The surface this binder covers is a stretch of helices and the C-terminal tail of an ArsR family transcriptional regulator from a Candidatus Woesearchaeota archaeon. The binder is a 125-residue nanobody, numbered sequentially along its chain. Every structure and verdict here is computed, and none is measured.

Target: MSKISEEKITKIKEEILSVLYEKSPKALFTKNIADLVIRDITFTQKLLLELEKKNLVSQVSKNSKGQDYLARKRWKLNPKVYSTYQKLV

Starting nanobody: QVQLVESGGGLVQAGGSLRLSCAASGRTFEIALTGWFRQAPGKEREFVAAIFSLGGKTYYADSVKGRFTISRDNAKNTVYLQMNSLKPEDTAVYYCAAIRPGSGTSLPASSFDYWGQGTQVTVSS

Structure prediction before any mutation:
């Protein structure tokens, strides 16, 4: 298992938030996020869980038809977080 | 925890240019908006410019529009303020400040969560 510096982890977390912002409101599967940030799926999921603990991202349990989708996790920015970037009041 | 460190201040002749830098460290994914404020002696701290970390929208005080440009280098976690056509009234301590995601974004200095130590800019006539 390679050691990754706290600085690099921070940068990858910023990249994850950036891709989720750019694709909002569409929720992305973990694999799609991993491809966009050029990281393995397992590591990307670890970071997404850390971001979720900080209320920056949310898991989506329903598919496009409103049904629960339990096989693979999809992620989006927390709605309150997304609204932060919309305008200066 | 986020730390902000300003640099690039100094003494410059009227009409000159300076570029200020605000380097962020720590949990930089917790920065939604970075802004510059300035405070001259005996005056209140006033808003200068701001930039969002995502989307990249910029905002400027009327007094600096056309002369100052704010920009962000995400790879370096650094926000720049390019100050051109400097005037003696631009003399102030310049502060970098930031707002967290999930907070309301507004202009009053009281809305900003993180602050740097300040860097002095002096414009001589």
């Amino acid at each position: 298992m390679s050691k990754i510096s706290e600085e690099k982890i921070t940068k990858i977390k910023e990249e994850i938030l950036s891709v989720l912002y750019e694709k909002s409101p569409k929720a992305l599967f973990t694999k799609n996020i991993a491809d966009l940030v050029i990281r393995d799926i397992t590591f990307t999921q670890k970071l997404l869980l850390e971001l979720e603990k900080k209320n920056l991202v949310s898991q989506v349990s329903k598919n496009s038809k409103g049904q629960d989708y339990l096989a693979r996790k999809r992620w989006k920015l927390n709605p309150k977080v997304y609204s932060t970037y919309q305008k200066l009041v | 925890q986020v730390q902000l460190v300003e640099s690039g201040g100094g003494l410059v002749q009227a009409g000159g240019s300076l570029r200020l830098s605000c380097a962020a460290s720590g949990r930089t994914f917790e920065i939604a908006l970075t802004g510059w404020f300035r405070q001259a002696p005996g005056k209140e701290r006033e808003f200068v410019a701001a930039i969002f970390s995502l989307g990249g929208k910029t905002y400027y005080a009327d007094s600096v529009k056309g002369r100052f440009t704010i920009s962000r280098d995400n790879a370096k976690n650094t926000v720049y303020l390019q100050m051109n056509s400097l005037k003696p009234e631009d003399t102030a301590v310049y502060y970098c400040a930031a707002i967290r995601p999930g907070s309301g974004t507004s202009l009053p200095a009281s809305s900003f969560d993180y602050w740097g130590q300040g860097t002095q800019v002096t414009v001589s006539s």

At one end of the site, the binder's CDR1 loop lays Phe29 against the target's Thr10, Lys13, Glu14, Leu51, Lys54 and Leu56. CDR2 and CDR3 gather around the target's Thr84, Tyr85 and Leu88. Each mutant carries substitutions in the binder and is compared with the reference, the best design so far.

Problem: Do leucine 54 to phenylalanine and glycine 55 to phenylalanine make the binder stick better?

Solution: No, predicted binding is far worse. In CDR2, Leu54 rests on the target's Ser18, Tyr21 and Tyr85, while Gly55 grazes Tyr21. The mutant has no reliable pose, perhaps because two rings crowd this spot.

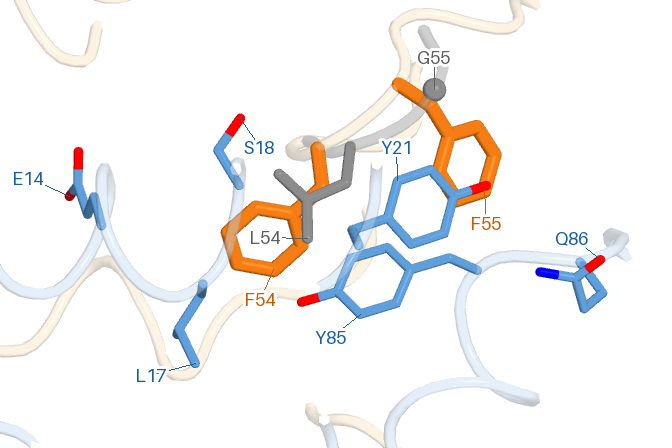
Phe54 and Phe55 overlaid on the reference pose near the target's Ser18, Tyr21 and Tyr85, with old side chains gray, new ones orange and target residues blue. Throughout, dashed lines are the polar contacts of just the one model drawn; the description keeps to bonds found in a majority of the models.

Problem: Which way does binding move with arginine 27 to phenylalanine, threonine 28 to glutamate and leucine 54 to glutamine?

Solution: Sharply downward, the prediction says, with no dependable pose. Removing Arg27 should ease repulsion from the target's Lys54. However, Thr28 hydrogen-bonds to the target's Glu14, which a glutamate may repel, and Gln54 makes a greasy contact polar.

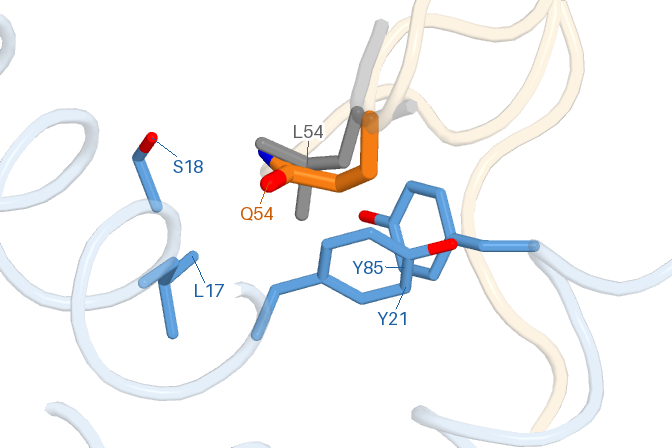
Leucine 54 to glutamine, overlaid near the target's Ser18, Tyr21 and Tyr85.

Problem: Is the interaction reinforced by phenylalanine 29 to tyrosine, arginine 100 to tyrosine and leucine 107 to asparagine?

Solution: No, it is likely badly undermined, and the pose becomes uncertain. Tyr29 retains an aromatic ring, and Arg100 only brushes the target's Thr84. Asn107 replaces a hydrophobic partner for the target's Leu88, a plausible but unisolated cost.

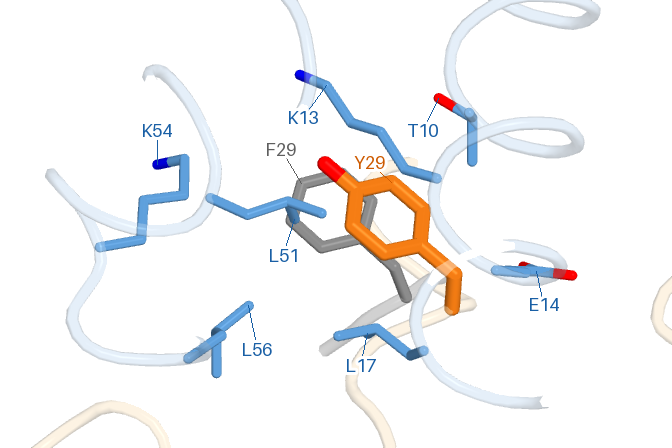
Phenylalanine 29 to tyrosine, overlaid near the target's Lys13, Glu14 and Leu51.

Problem: Do phenylalanine 52 to isoleucine and proline 101 to phenylalanine improve binding?

Solution: No, predicted binding stays roughly where it is. Ile52 keeps the target's Tyr85 but gives up Lys87 and Leu88, while Phe101 adds Tyr85 to the proline's partners, Leu56 and Val81. The binder gains backbone hydrogen bonds to Tyr85, but its Thr105 loses contacts along the tail. Gains and losses seem to cancel.

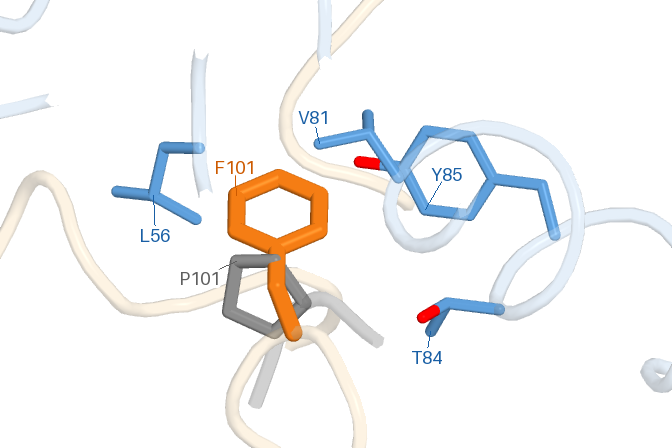
Proline 101 to phenylalanine beside the target's Leu56, Val81 and Tyr85.

Problem: What direction does binding take with glycine 26 to aspartate, phenylalanine 29 to leucine and serine 103 to alanine?

Solution: Steeply downward in the model, which cannot place the mutant securely. Gly26 and Ser103 hardly reach the target, whereas Phe29 is extensively engaged. Leucine may be too small to substitute for that ring.

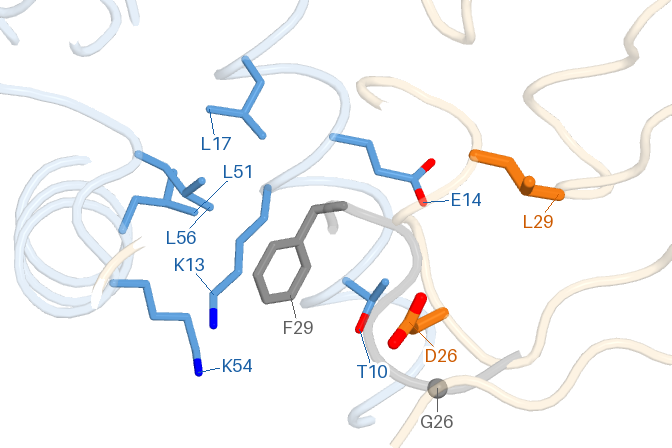
Leu29 and Asp26 overlaid near the target's Thr10, Glu14 and Leu51.

Problem: Do leucine 54 to isoleucine and proline 101 to phenylalanine strengthen the interaction?

Solution: No, it is predicted to weaken greatly, leaving no trustworthy pose. Phe101 is tolerated alongside Ile52, so suspicion falls on Ile54, whose branch near the backbone may fit poorly against the target's Tyr21 and Tyr85.

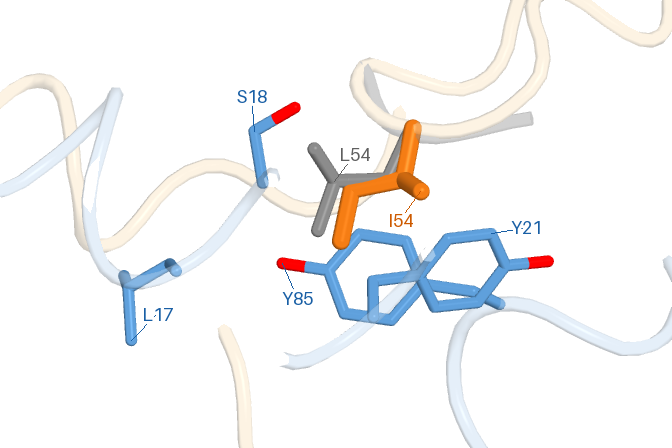
Leucine 54 to isoleucine, overlaid near the target's Tyr21 and Tyr85.

Problem: Does the binder hold tighter with threonine 105 to valine and leucine 107 to methionine?

Solution: No, predicted binding is worse. Both CDR3 residues still touch the target's Leu88, and position 105 keeps its backbone hydrogen bond with Val89. Valine, however, loses the threonine's packing on Thr84 and its hydrogen bond to the Lys87 backbone. Those losses may contribute, as may the floppier methionine.

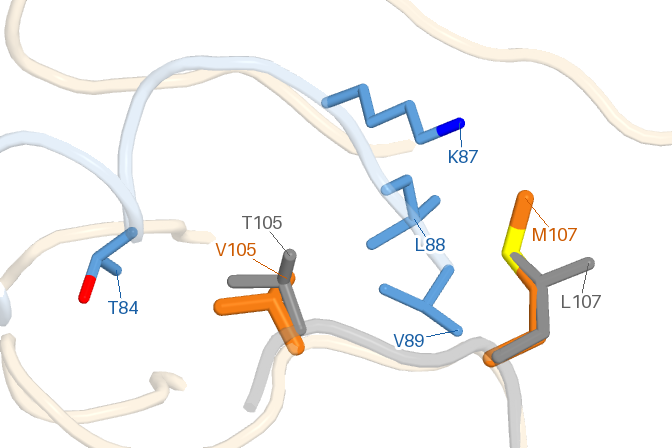
Val105 and Met107 beside the target's Thr84, Lys87, Leu88 and Val89.

Problem: How does binding shift with glycine 26 to tyrosine and leucine 33 to isoleucine?

Solution: Far downward, by prediction, with no secure pose. The original residues merely skim the target's Thr10 and Leu88, respectively, so contacts do not explain this. CDR1 may change shape.

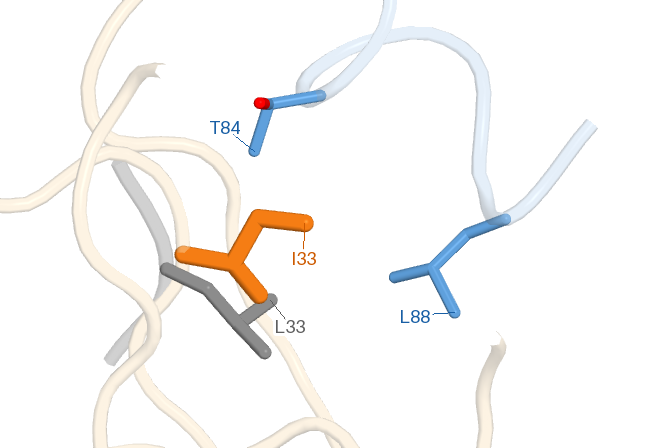
Leucine 33 to isoleucine near the target's Thr84 and Leu88.

Problem: Is the interaction reinforced by threonine 28 to aspartate, leucine 33 to phenylalanine and phenylalanine 52 to leucine?

Solution: No, it is likely severely undermined, and placement is unreliable. Asp28 brings negative charge toward the target's Glu14, Phe33 adds bulk at the edge of the interface, and Leu52 removes the ring lying on the target's Tyr85, Lys87 and Leu88. Any could contribute.

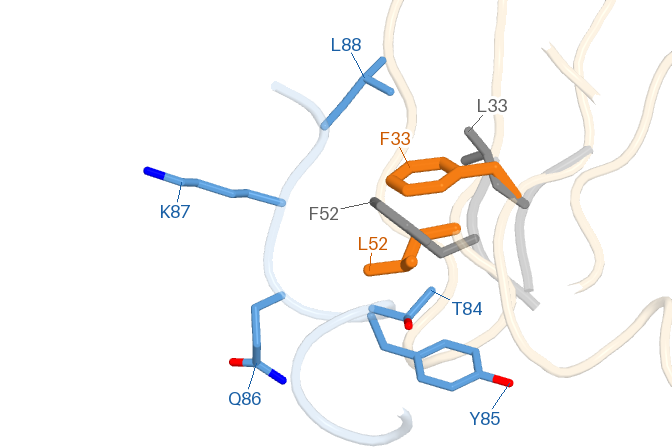
Leu52 and Phe33 overlaid near the target's Tyr85, Lys87 and Leu88.

Problem: Do serine 106 to leucine and leucine 107 to phenylalanine improve the grip?

Solution: No, predicted binding is much worse, without a convincing pose. Ser106 lightly touches the target's Leu88 and Val89, and Leu107 already covers Leu88. The larger pair may not fit there.

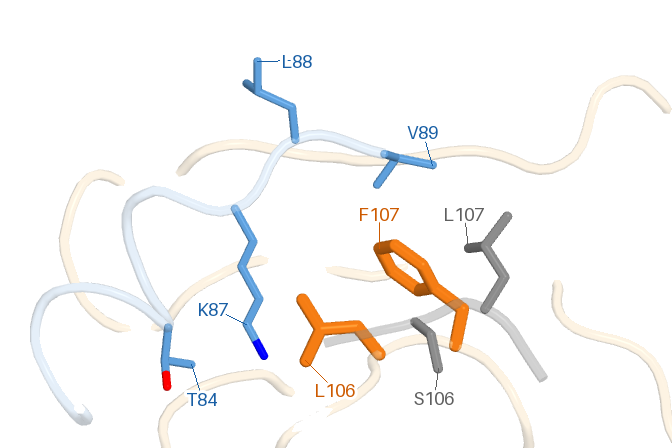
Leu106 and Phe107 beside the target's Leu88 and Val89.

Problem: Which way does binding go with glycine 26 to arginine, isoleucine 31 to valine and leucine 107 to tyrosine?

Solution: Strongly downward in the prediction, and the pose is unresolved. Gly26 and Ile31 make only glancing contacts. Losing glycine's flexibility could matter, as could setting a bulky ring against the target's Leu88.

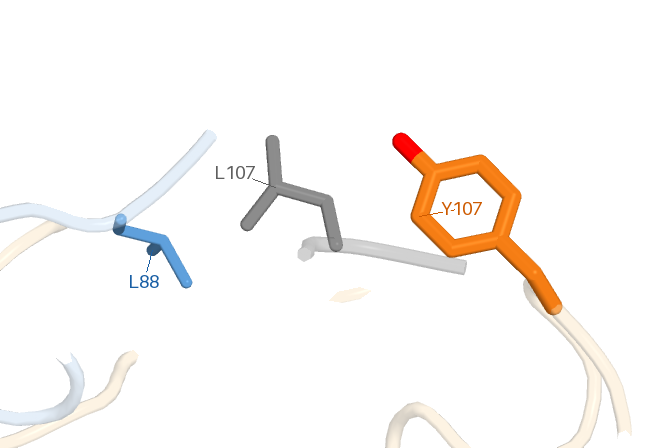
Leucine 107 to tyrosine, overlaid near the target's Leu88.

Problem: Is the complex strengthened by alanine 32 to proline, phenylalanine 52 to proline and proline 101 to tyrosine?

Solution: No, it is likely much weaker, with no clear binding mode. Ala32 and Phe52 both lean on the target's Tyr85, and prolines could distort the backbone supporting them. The effect of Tyr101, near the target's Leu56 and Val81, cannot be separated.

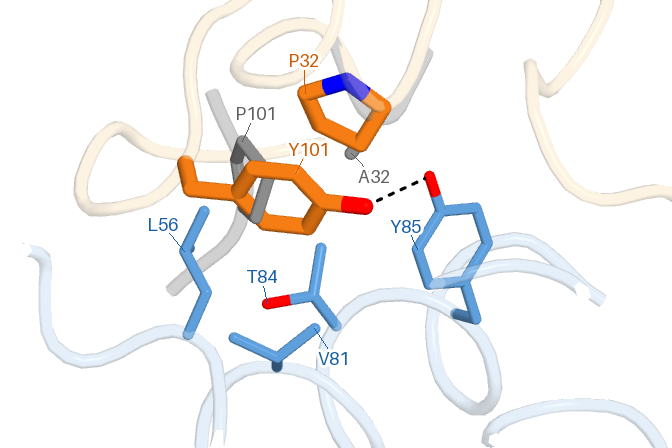
Tyr101 and Pro32 near the target's Leu56, Val81 and Tyr85.

Problem: Does the binder stick better with threonine 28 to asparagine, leucine 54 to tyrosine and serine 106 to isoleucine?

Solution: No, expected binding is far worse, and the docking is doubtful. Asn28 may miss the threonine's hydrogen bond to the target's Glu14, while Tyr54 and Ile106 add bulk near the target's Tyr21 and tail, respectively.

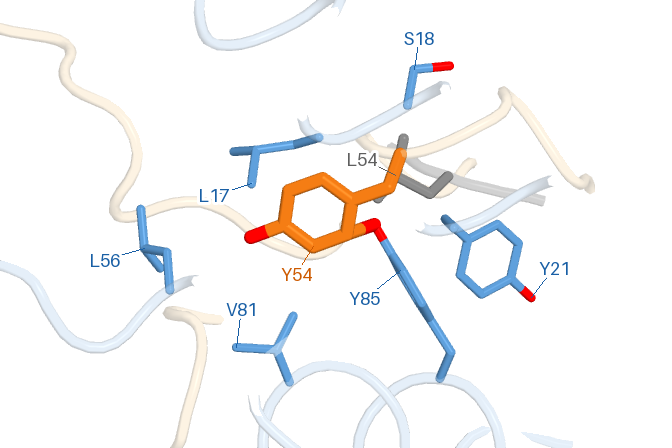
Leucine 54 to tyrosine among the target's Leu17, Tyr21 and Tyr85.

Problem: In which direction do threonine 28 to lysine and leucine 107 to alanine push binding?

Solution: A long way downward, as computed, with no credible pose. Lysine could in principle pair with the target's Glu14, but it is much longer than threonine. Alanine probably leaves the target's Leu88 poorly covered.

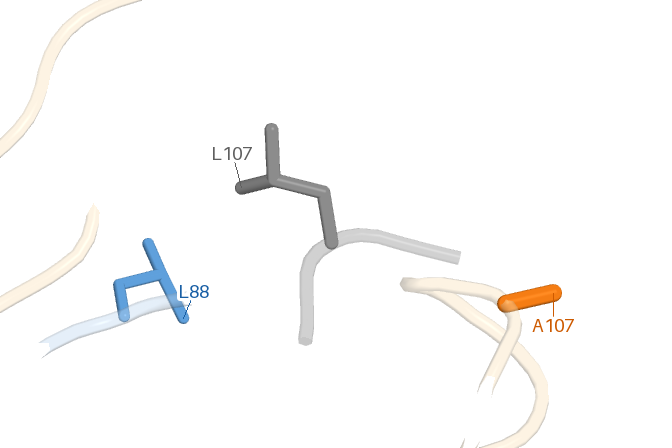
Leucine 107 to alanine, overlaid near the target's Leu88.

Problem: Is the interaction reinforced by phenylalanine 29 to tyrosine, threonine 105 to proline and alanine 109 to proline?

Solution: Yes, it is likely reinforced, and this mutant becomes the reference. Tyr29 keeps the phenylalanine's contacts, so its earlier poor showing probably reflects the accompanying substitutions. Pro105 loses the hydrogen bond to the target's Lys87 but keeps the backbone bond with Val89 and packs on Leu88 and, unlike valine, Thr84. Pro109 makes no lasting contact.

Elsewhere, the binder's Pro101 reaches the target's Tyr85, and framework Asn77 loses its hydrogen bond to the target's Lys11. The new prolines may stiffen CDR3 in a useful shape, though no substitution can be credited alone.

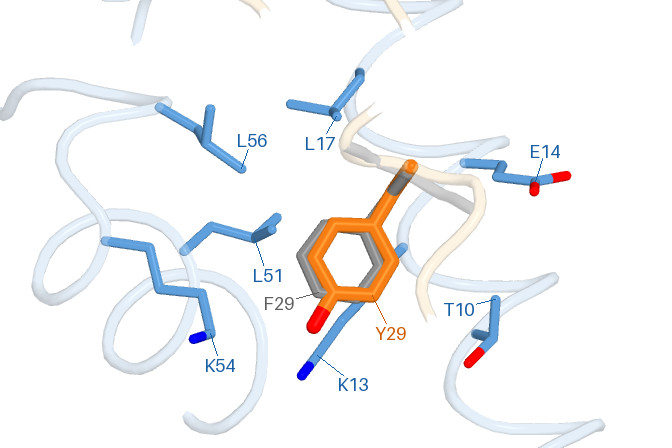
Phenylalanine 29 to tyrosine among the target's Lys13, Glu14, Leu51 and Leu56.

Problem: Do leucine 54 to histidine, tyrosine 59 to aspartate and glycine 102 to histidine improve binding?

Solution: No, predicted binding is far worse, with no settled pose. His54 makes a hydrophobic contact more polar, and Asp59 removes a ring from the target's Leu88. His102 may disturb the backbone hydrogen bond that glycine makes to the target's Thr84.

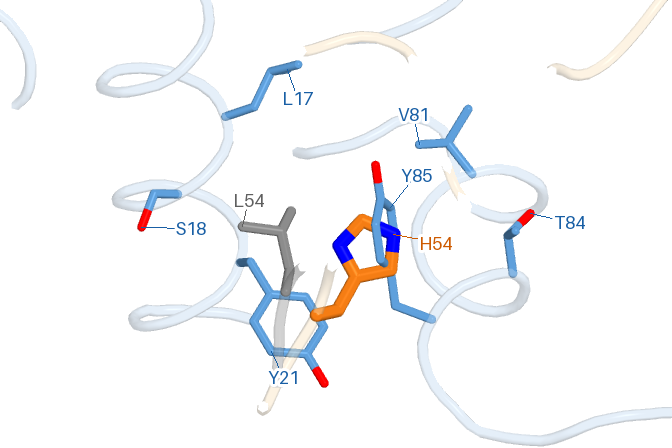
Leucine 54 to histidine, overlaid near the target's Tyr21 and Tyr85.

Problem: Where does binding head with alanine 32 to aspartate and phenylalanine 52 to arginine?

Solution: Sharply downward in the model, which finds no firm placement. Both substitutions put charges where nonpolar side chains meet the target's Tyr85. Burying charge is costly, and Arg52 may also repel the target's Lys87.

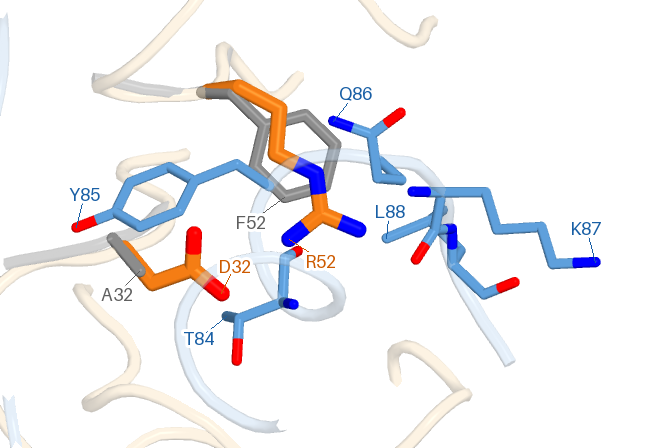
Arg52 and Asp32 overlaid near the target's Tyr85 and Lys87.

Problem: Do phenylalanine 52 to tyrosine and glycine 104 to leucine reinforce the interaction?

Solution: Yes, they likely do, and both join the reference. Tyr52 stays on the target's Tyr85, trades Lys87 for packing on Thr84, and hydrogen-bonds to the Thr84 backbone. Where glycine only grazes the target's Val89, Leu104 settles against it and Ser83. These gains plausibly outweigh the binder's Pro101 slipping off Tyr85.

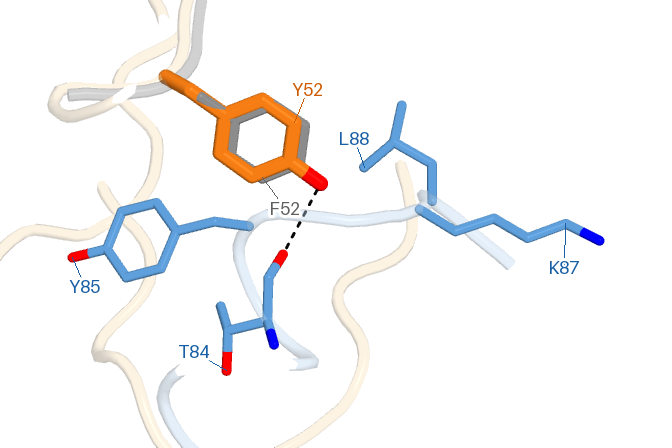
Phenylalanine 52 to tyrosine beside the target's Thr84 and Tyr85.

Problem: Does the binder stick better with tyrosine 52 to phenylalanine, glycine 102 to serine and leucine 104 to tyrosine?

Solution: No, predicted binding is far worse, so the reference stands. Phe52 returns to the target's Tyr85 and Lys87, and both it and Ser102 lose their positions' hydrogen bonds to Thr84. Tyr104 keeps the target's Val89 but loses Ser83. New hydrogen bonds from the binder's Tyr59 to Leu88 and Pro101 to Thr84 apparently do not compensate.

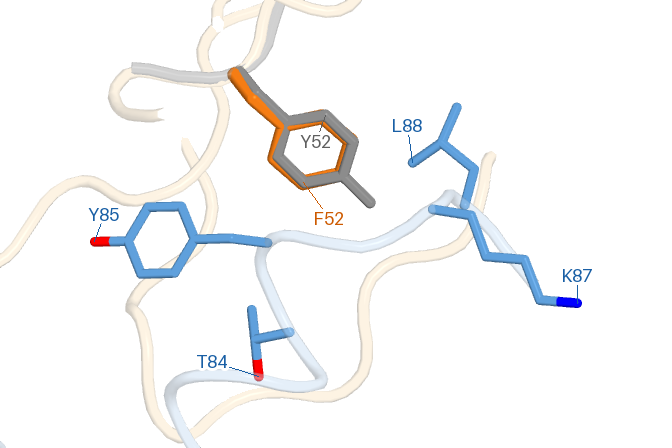
Tyrosine 52 to phenylalanine near the target's Thr84, Tyr85 and Lys87.

The best design therefore carries Tyr29, Tyr52, Leu104, Pro105 and Pro109. It has a confidently modelled interface and is predicted to bind far better than the starting nanobody.

Final nanobody: QVQLVESGGGLVQAGGSLRLSCAASGRTYEIALTGWFRQAPGKEREFVAAIYSLGGKTYYADSVKGRFTISRDNAKNTVYLQMNSLKPEDTAVYYCAAIRPGSLPSLPPSSFDYWGQGTQVTVSS

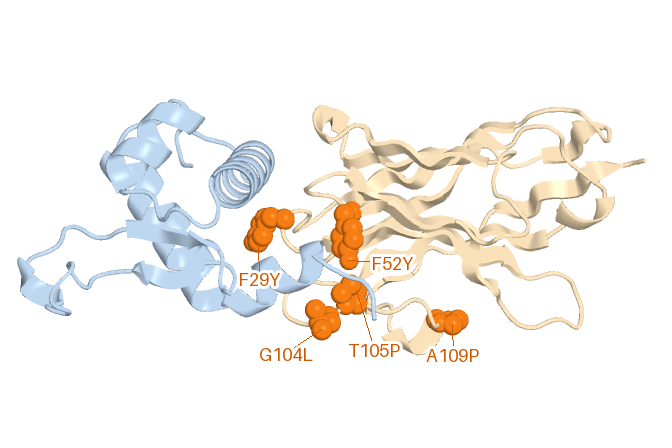
The final complex, with the target pale blue, the binder pale orange and side chains that differ from the start as orange spheres.

Because every mutant combines substitutions, this target's preferences are inferences. In CDR1, the predictions favor an aromatic ring at 29, threonine at 28 for the target's Glu14, and a small Ala32 against its Tyr85. Glu30 keeps a salt bridge to the target's Lys54 but goes untested.

In CDR2, they favor leucine at 54, tyrosine at 59 over the target's Leu88, and tyrosine at 52, which offers both a ring and a hydrogen bond. In CDR3, they favor glycine at 102 beside the target's Thr84, with nonpolar Leu104, Pro105 and Leu107 along its final helix and tail, supported by proline at 109.

The predictions discourage charges against the target's Tyr85, acids facing its Glu14, and extra bulk at binder position 106. Every mutant that replaces the binder's Gly26, Thr28, Leu33, Leu54 or Leu107 is predicted to bind worse, so even conservative swaps there deserve caution.